# Designing a minibinder against a Frateuria DUF3617 domain-containing protein

Target sequence: MALRSARVLFPLILLVTGAGGTAFATEPGNLMKMTTTTRMQMPGMSMPPMSHTTTVCTSTQKPDPRRMMQGQKDCQVTDFKREGDLITYRMACTGAVTMNGEGRFEMLAGGGMRGSLHVTGNSGGREMTMDTSFEGQRVGACDYTPPAE

Starting binder: EKKEMKEMAKDFKIFLKKALRFLMPFNGNKKFMLEFLKAFYKQVKRMLKFAKHHHHHHHHGHHHHHHKKKIEMLKMLLEFLKELIEEVEKKQ

Predicted complex (target, then binder):
């Protein structure tokens, strides 16, 4: 019976395409040379200012402070404002350590950024503070991988 | 006394973890977080070295008691930062 003998062989491209279902979630990013300066105070101890510089890949998307609230039931962003490339916000947390803070973030021409965060915490009259300023210069492009949800 | 210092360390852990989540460059950036924490660890280690040197040259009295508390607090902070760095390194 047979016969379809088509001896045609030609190349099987081994198709592993459509193997997928795996989505690779990368997007264009800004390679940023970031410098931060942080001052911390603990009860009975003031720490010297700490500065450090690192180069990291950051998102090109506008920041969304509401995403900072995910996973933090006892913290909220309050008083969020966006005025062009400038973002200001306040934060508040309840719980074992009561916290209040205010933050600023500014997108710069050329893909750079700068900002600051001031936070005060209190537990039983023991006060803690963190003051951080940062600035970043875009030094190139990179493949950004967003954090997992 | 030691109970008070343990509660301060616990409170500072809560404070630092929450504060860092509101610092936008840190939010979800593992490399930035590790680099920051390692820099912080080195700073505290230098402070501890300095405090131990100063303690050896200090006279006894009320100042001795305050220096011992400072040294113990710095040691607890180093342990906390080491644990936090390891925790972040293990996450994906």
């Amino acid at each position: 019976m047979a016969l379809r003998s088509a001896r045609v062989l030609f190349p099987l491209i081994l198709l592993v395409t459509g193997a997928g279902g795996t989505a690779f979630a990368t997007e264009p990013g800004n390679l940023m040379k970031m410098t931060t300066t942080t001052r911390m105070q603990m009860p009975g101890m003031s720490m010297p200012p700490m500065s450090h510089t690192t180069t990291v890949c950051t998102s090109t998307q506008k920041p969304d402070p509401r995403r900072m609230m995910q996973g933090q039931k006892d913290c909220q962003v309050t008083d969020f404002k966006r005025e062009g490339d400038l973002i200001t916000y306040r934060m508040a947390c309840t719980g074992a350590v009561t916290m209040n803070g205010e933050g600023r973030f500014e997108m710069l021409a050329g893909g750079g950024m700068r900002g600051s965060l001031h936070v005060t915490g209190n537990s039983g009259g023991r006060e803690m503070t963190m003051d951080t300023s940062f600035e970043g210069q875009r030094v190139g492009a990179c493949d950004y991988t967003p954090p997992a949800e | 006394e030691k109970k008070e210092m343990k509660e301060m360390a616990k409170d500072f852990k809560i404070f630092l973890k929450k504060a860092l989540r509101f610092l936008m460059p840190f939010n979800g950036n593992k490399k930035f977080m590790l680099e920051f924490l390692k820099a912080f660890y080195k700073q505290v280690k230098r402070m501890l070295k300095f405090a131990k040197h100063h303690h050896h040259h200090h006279h006894h009295g009320h100042h001795h008691h305050h220096h011992k508390k400072k040294i113990e607090m710095l040691k607890m902070l180093l342990e906390f930062l080491k644990e936090l760095i390891e925790e972040v390194e293990k996450k994906q």

All structures and binding effects described here were predicted by computation, not measured in a laboratory.

## Helix 1 and the adjoining loop

The first mutant combined F15Y, L16R and F22Y, and its predicted annotation was strongly affinity-reducing. Binder F15 had packed against a largely nonpolar patch including target M99, V119, M128 and M130. Tyrosine gained a hydrogen bond to the target N122 backbone but left V119 and M130. Binder R16 lost target M40, and Y22 lost its backbone hydrogen bond to target Y89. Added polarity may have suited these greasy surfaces poorly.

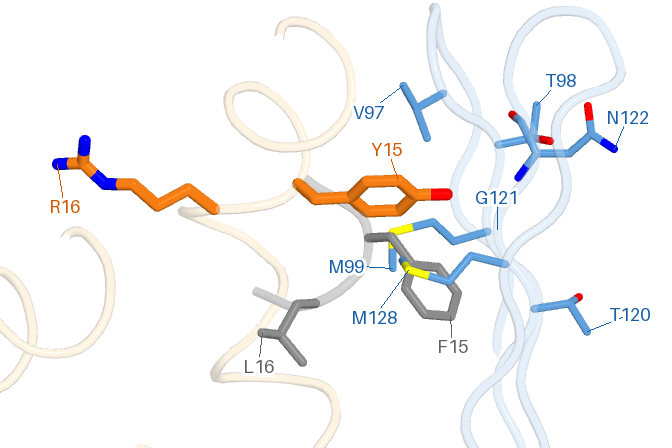
F15Y and L16R near target V97, M99, N122 and M128, with old side chains gray, new ones orange and target residues blue. Here and below, any dashes link polar atoms that lie close in one sampled model; the text goes by what most predictions agree on, which may be fewer bonds.

With K18E, R21Q, N27V and L77V, the binder was predicted to bind less strongly. K18E broke a salt bridge with target D74 and put like charges near each other. In place of arginine, binder Q21 no longer hydrogen-bonded to the target Q70 backbone. Either polar loss could have contributed.

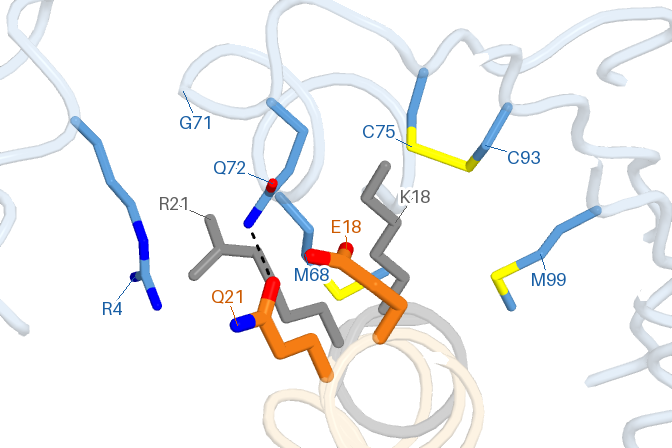
K18E and R21Q with target Q72, C75 and M99.

In modelled binding, A19S, F22M, P25V and N29S together were neither a gain nor a loss. Binder M22 retained target M91 and L117 and added V119, suggesting that a flexible hydrophobic chain could replace the ring. Binder V25 moved from target M34 and F134 to P65, M68 and Y89.

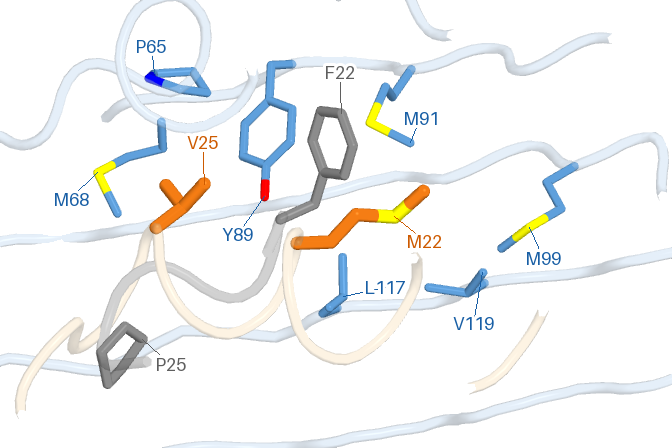
F22M and P25V with target P65, M68, M91 and L117.

The F15S, L16V, F22I and K70H mutant was predicted to bind far worse. Small binder S15 reached only target M128, while branched I22 lost target L117 and the Y89 hydrogen bond. Both hydrophobic sites were probably underfilled.

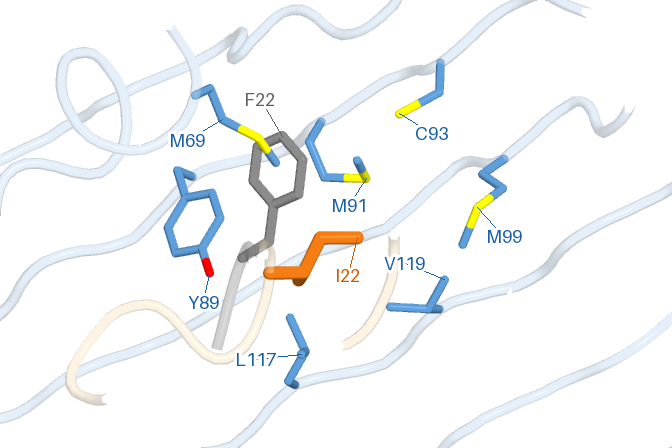
F22I with target M69, M91 and L117.

When D11P, K18E, V44F and L74M were tried, computed binding dropped. Binder D11 had hydrogen-bonded to target S123 and formed a salt bridge with R126. Proline did neither, and it also tends to distort helices. K18E again removed the salt bridge to target D74.

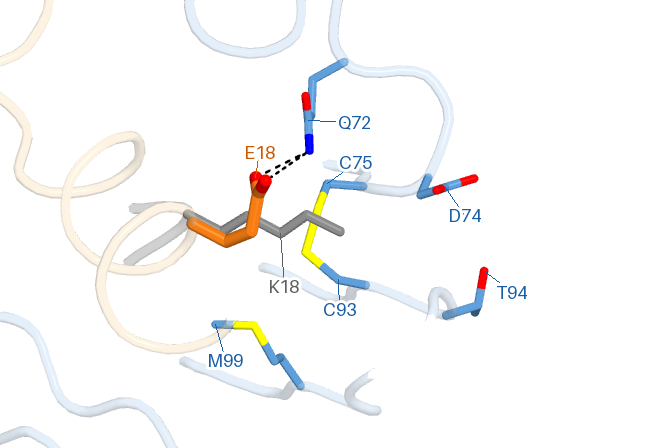
K18E with target Q72, D74 and M99.

The mutant carrying K18R, L23H, P25D and F40T underperformed the running best in the prediction. Binder R18 kept the salt bridge and added hydrogen bonds to the backbone of target T94 and V97. However, binder H23 lost target L117, D25 lost M34 and F134, and T40 lost M40 and M47. The lost nonpolar packing probably outweighed the new bonds.

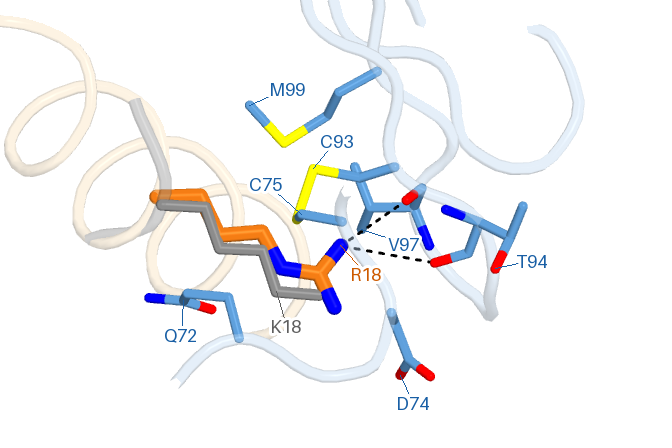
K18R with target D74, T94 and V97.

## The surface around binder position 15

The predicted annotation for F12W, F15G, P25G and G28E was strongly affinity-reducing. Binder W12 exchanged target M40 for P43 and E127, but G15 and G25 hardly reached the target. Glycine offers no side chain for packing and may also have destabilized helix 1.

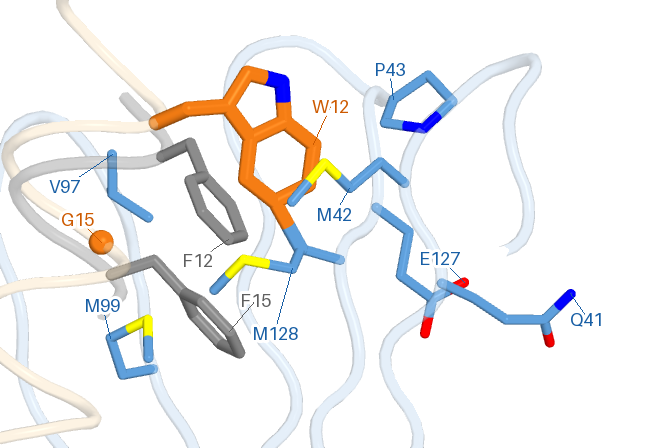
F15G and F12W with target M42, P43, M99 and M128.

With I14R, F15M and E35I, the binder was expected to bind about as strongly. Binder M15 still lay against target M99, V119 and M128, so an aromatic ring appeared dispensable. Binder R14 kept target V97, and I35 kept target H52 and T54.

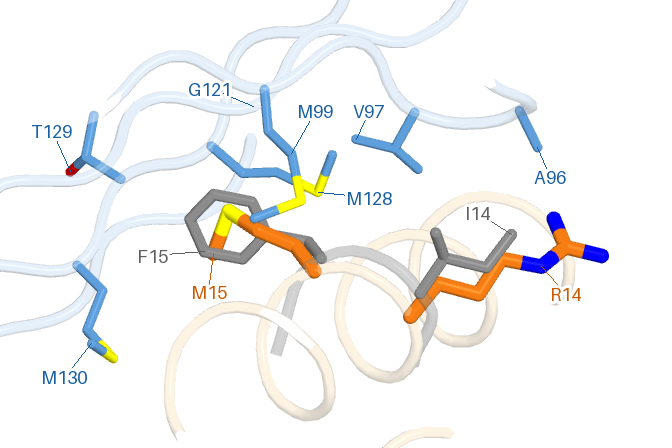
F15M and I14R with target A96, V97, M99 and M128.

In predicted binding, E7T, F15N, K18R and F32L were level with the running best. Binder N15 retained only target M99 and M128, and L32 lost target T36 and T54. Binder R18 traded its salt bridge for hydrogen bonds to the backbone of target T94 and V97. These may have compensated, but the contacts did not fully explain why asparagine was tolerated.

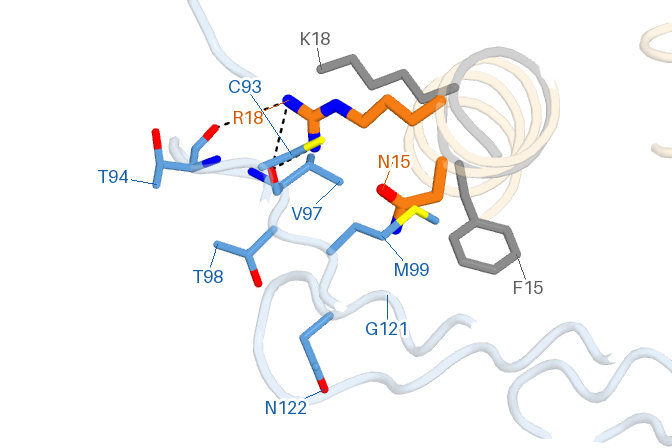
F15N and K18R with target T94, V97 and M99.

The F15W, P25Y, N27L and L74M mutant bound worse in the model. Binder W15 preserved the phenylalanine's contacts and added a hydrogen bond to the target T120 backbone. Meanwhile, binder Y25 left target M34 and F134, L27 left M68, and F22 lost its bond to Y89. The cost may have lain in the rearranged loop.

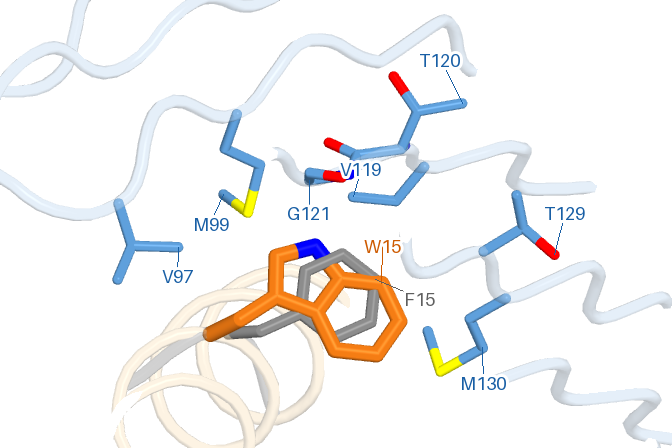
F15W with target M99, V119, T120 and M130.

## The loop and helices 2 and 3

When F22M, F32H, Q43W and A51L were tried, computed binding rose. Binder Q43 had touched only target M50, whereas the broad tryptophan ring also covered target M47 and P48. Binder M22 kept the backbone bond to target Y89 and packed against M91, L117 and V119. Binder H32 lost target T36 and T54, and L51 made no lasting contact. W43 was a plausible contributor, though it was never tested alone. All four substitutions entered the new running best.

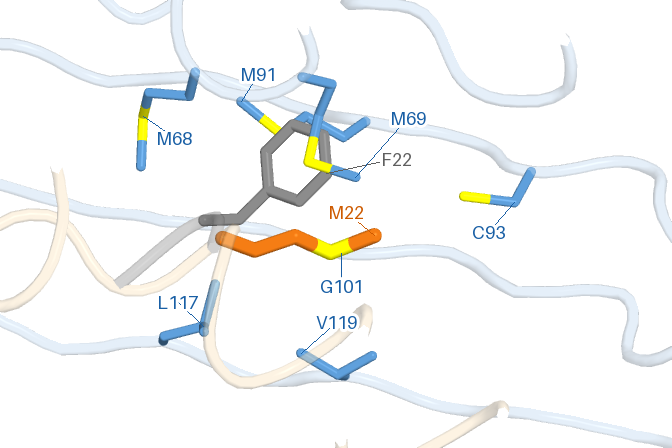
F22M with target M91, L117 and V119.

The L23M, F26L and N27V mutant was predicted to perform like this running best. Binder M23 preserved the leucine's contacts with target L117, T132 and F134. Binder L26 reached target F105, L117 and F134, where F26 had made no stable contact. That gain may have been offset by binder R21 losing its hydrogen bonds to the target backbone.

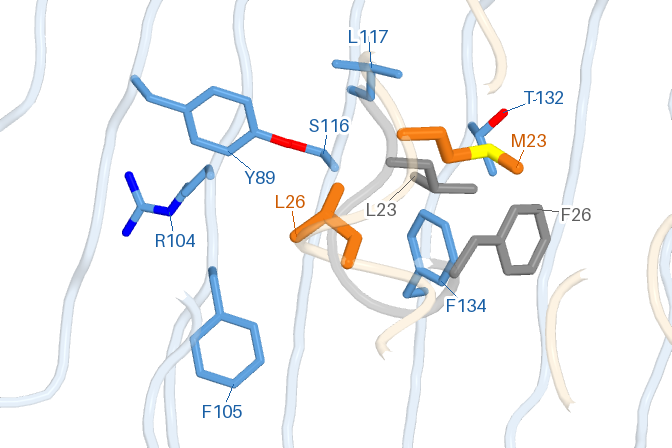
L23M and F26L with target F105, L117, T132 and F134.

The predicted annotation for N29S, H32F and L77Y was affinity-enhancing. Binder L77 had touched target M47; tyrosine instead packed against target M42 and P43 and hydrogen-bonded to the P43 backbone. Its ring and hydroxyl may have suited this nonpolar edge with an accessible backbone. H32F restored the original phenylalanine, now against target T36, while S29 gave up a hydrogen bond to target C57. The three were carried forward together as the running best, their separate effects unresolved.

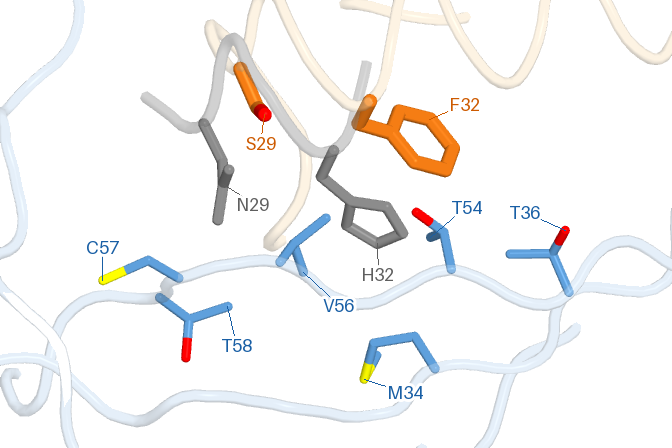
H32F and N29S with target T36, V56 and C57.

## Binder position 21 and the loop

With R21M, N27V and A39V, the binder was predicted to bind less strongly. Methionine could not replace the hydrogen bond from binder R21 to the target Q70 backbone, and it also lost target M69. Binder V27 left target M68, and V39 left target M50.

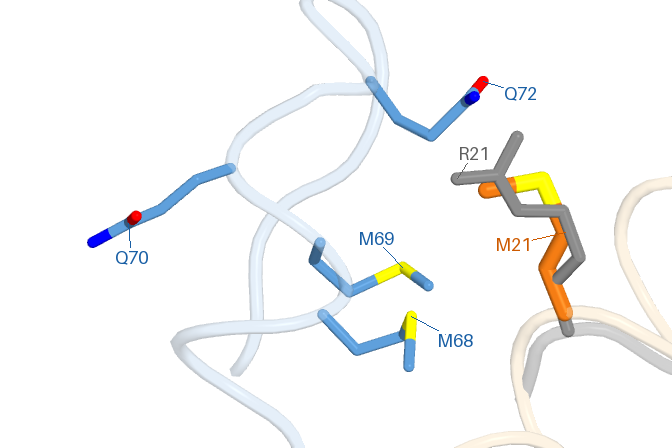
R21M with target M69, Q70 and Q72.

In modelled binding, M8T, F26L and N27V were a step backward. Binder T8 kept target P43 and R126. In the running best, binder F26 had settled against target M34, T36, V56 and F134; leucine kept only F134 and shifted toward Y89 and F105. Binder V27 again lost target M68. This altered seating might explain why F26L and N27V had been tolerated earlier.

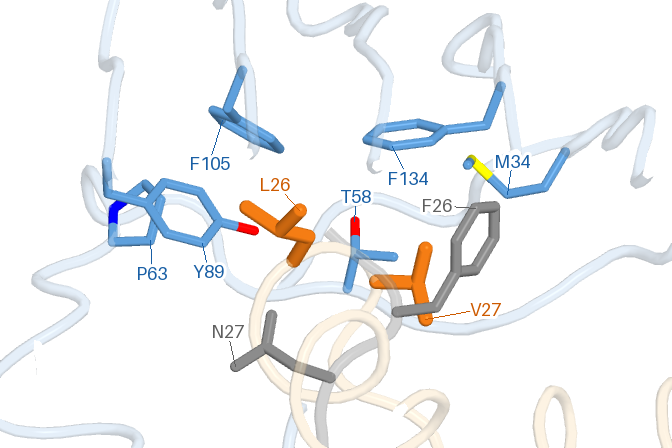
F26L and N27V with target M34, Y89, F105 and F134, the old binder laid onto the new pose.

The L20F, R21K, F26M and G28E mutant was expected to bind worse. Binder F20 lost target M130, and M26 lost target T36 and V56. Binder K21 kept its charge but not the bond to target Q70. A new hydrogen bond from binder E28 to target Y144 apparently did not compensate.

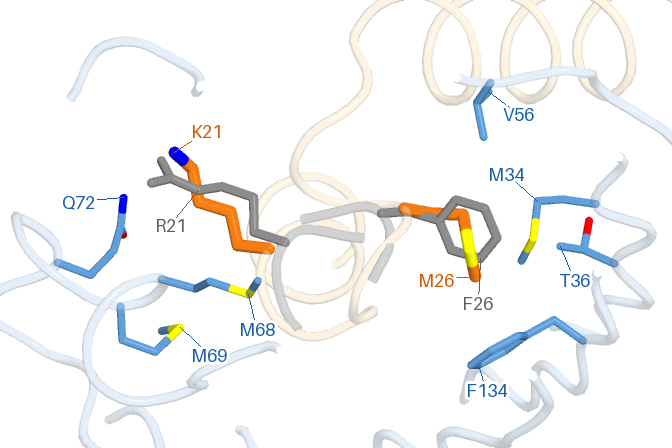
F26M and R21K with target M34, V56, Q72 and F134.

When M8L, M24I and F40Y were tried, computed binding held steady. Binder L8 kept target P43 and R126, and Y40 kept target M40 and M50. Binder I24 lost a backbone bond to target Y89 but added packing against M69 and M91. Binder R21 also lost its bond to target Q70, so that bond did not appear essential.

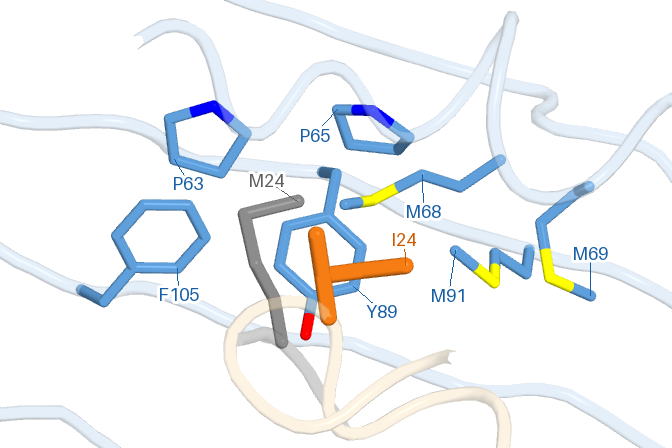
M24I with target P65, M68, Y89 and F105.

## What the target asks of a binder

The best design overall carried F22M, N29S, Q43W, A51L and L77Y. It was predicted to bind better than the start, with a confidently modelled interface.

Final binder: EKKEMKEMAKDFKIFLKKALRMLMPFNGSKKFMLEFLKAFYKWVKRMLKFLKHHHHHHHHGHHHHHHKKKIEMLKMYLEFLKELIEEVEKKQ

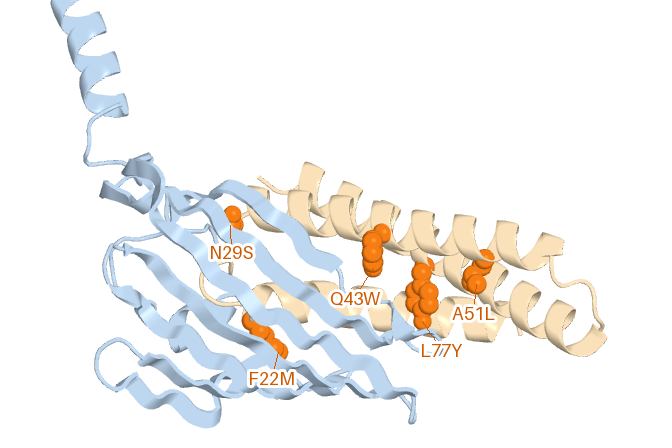
The final complex, with the target pale blue, the binder pale orange and side chains that differ from the start as orange spheres.

Although substitutions were only tested in groups, the predictions favored broad hydrophobic coverage of the target's methionine-rich surface. In helix 1, they favored phenylalanine or methionine at binder position 15, against target M99, V119 and M128, and at 22, against target M91 and L117. In the loop, they favored nonpolar residues at 23 and 24 and, in the final background, F26. Binder F36, aromatic residues at 40 and 43, and Y77 covered the target stretch from T38 to M50.

Among polar contacts, the predictions favored binder D11 beside target R126, a positive side chain at 18 near target D74, and arginine at 21 near target Q70. They disfavored mutants that put glycine or serine at 15, reversed the charge at 18, replaced L16 or R21, or traded packing at 23, 25 and 40 for polar side chains.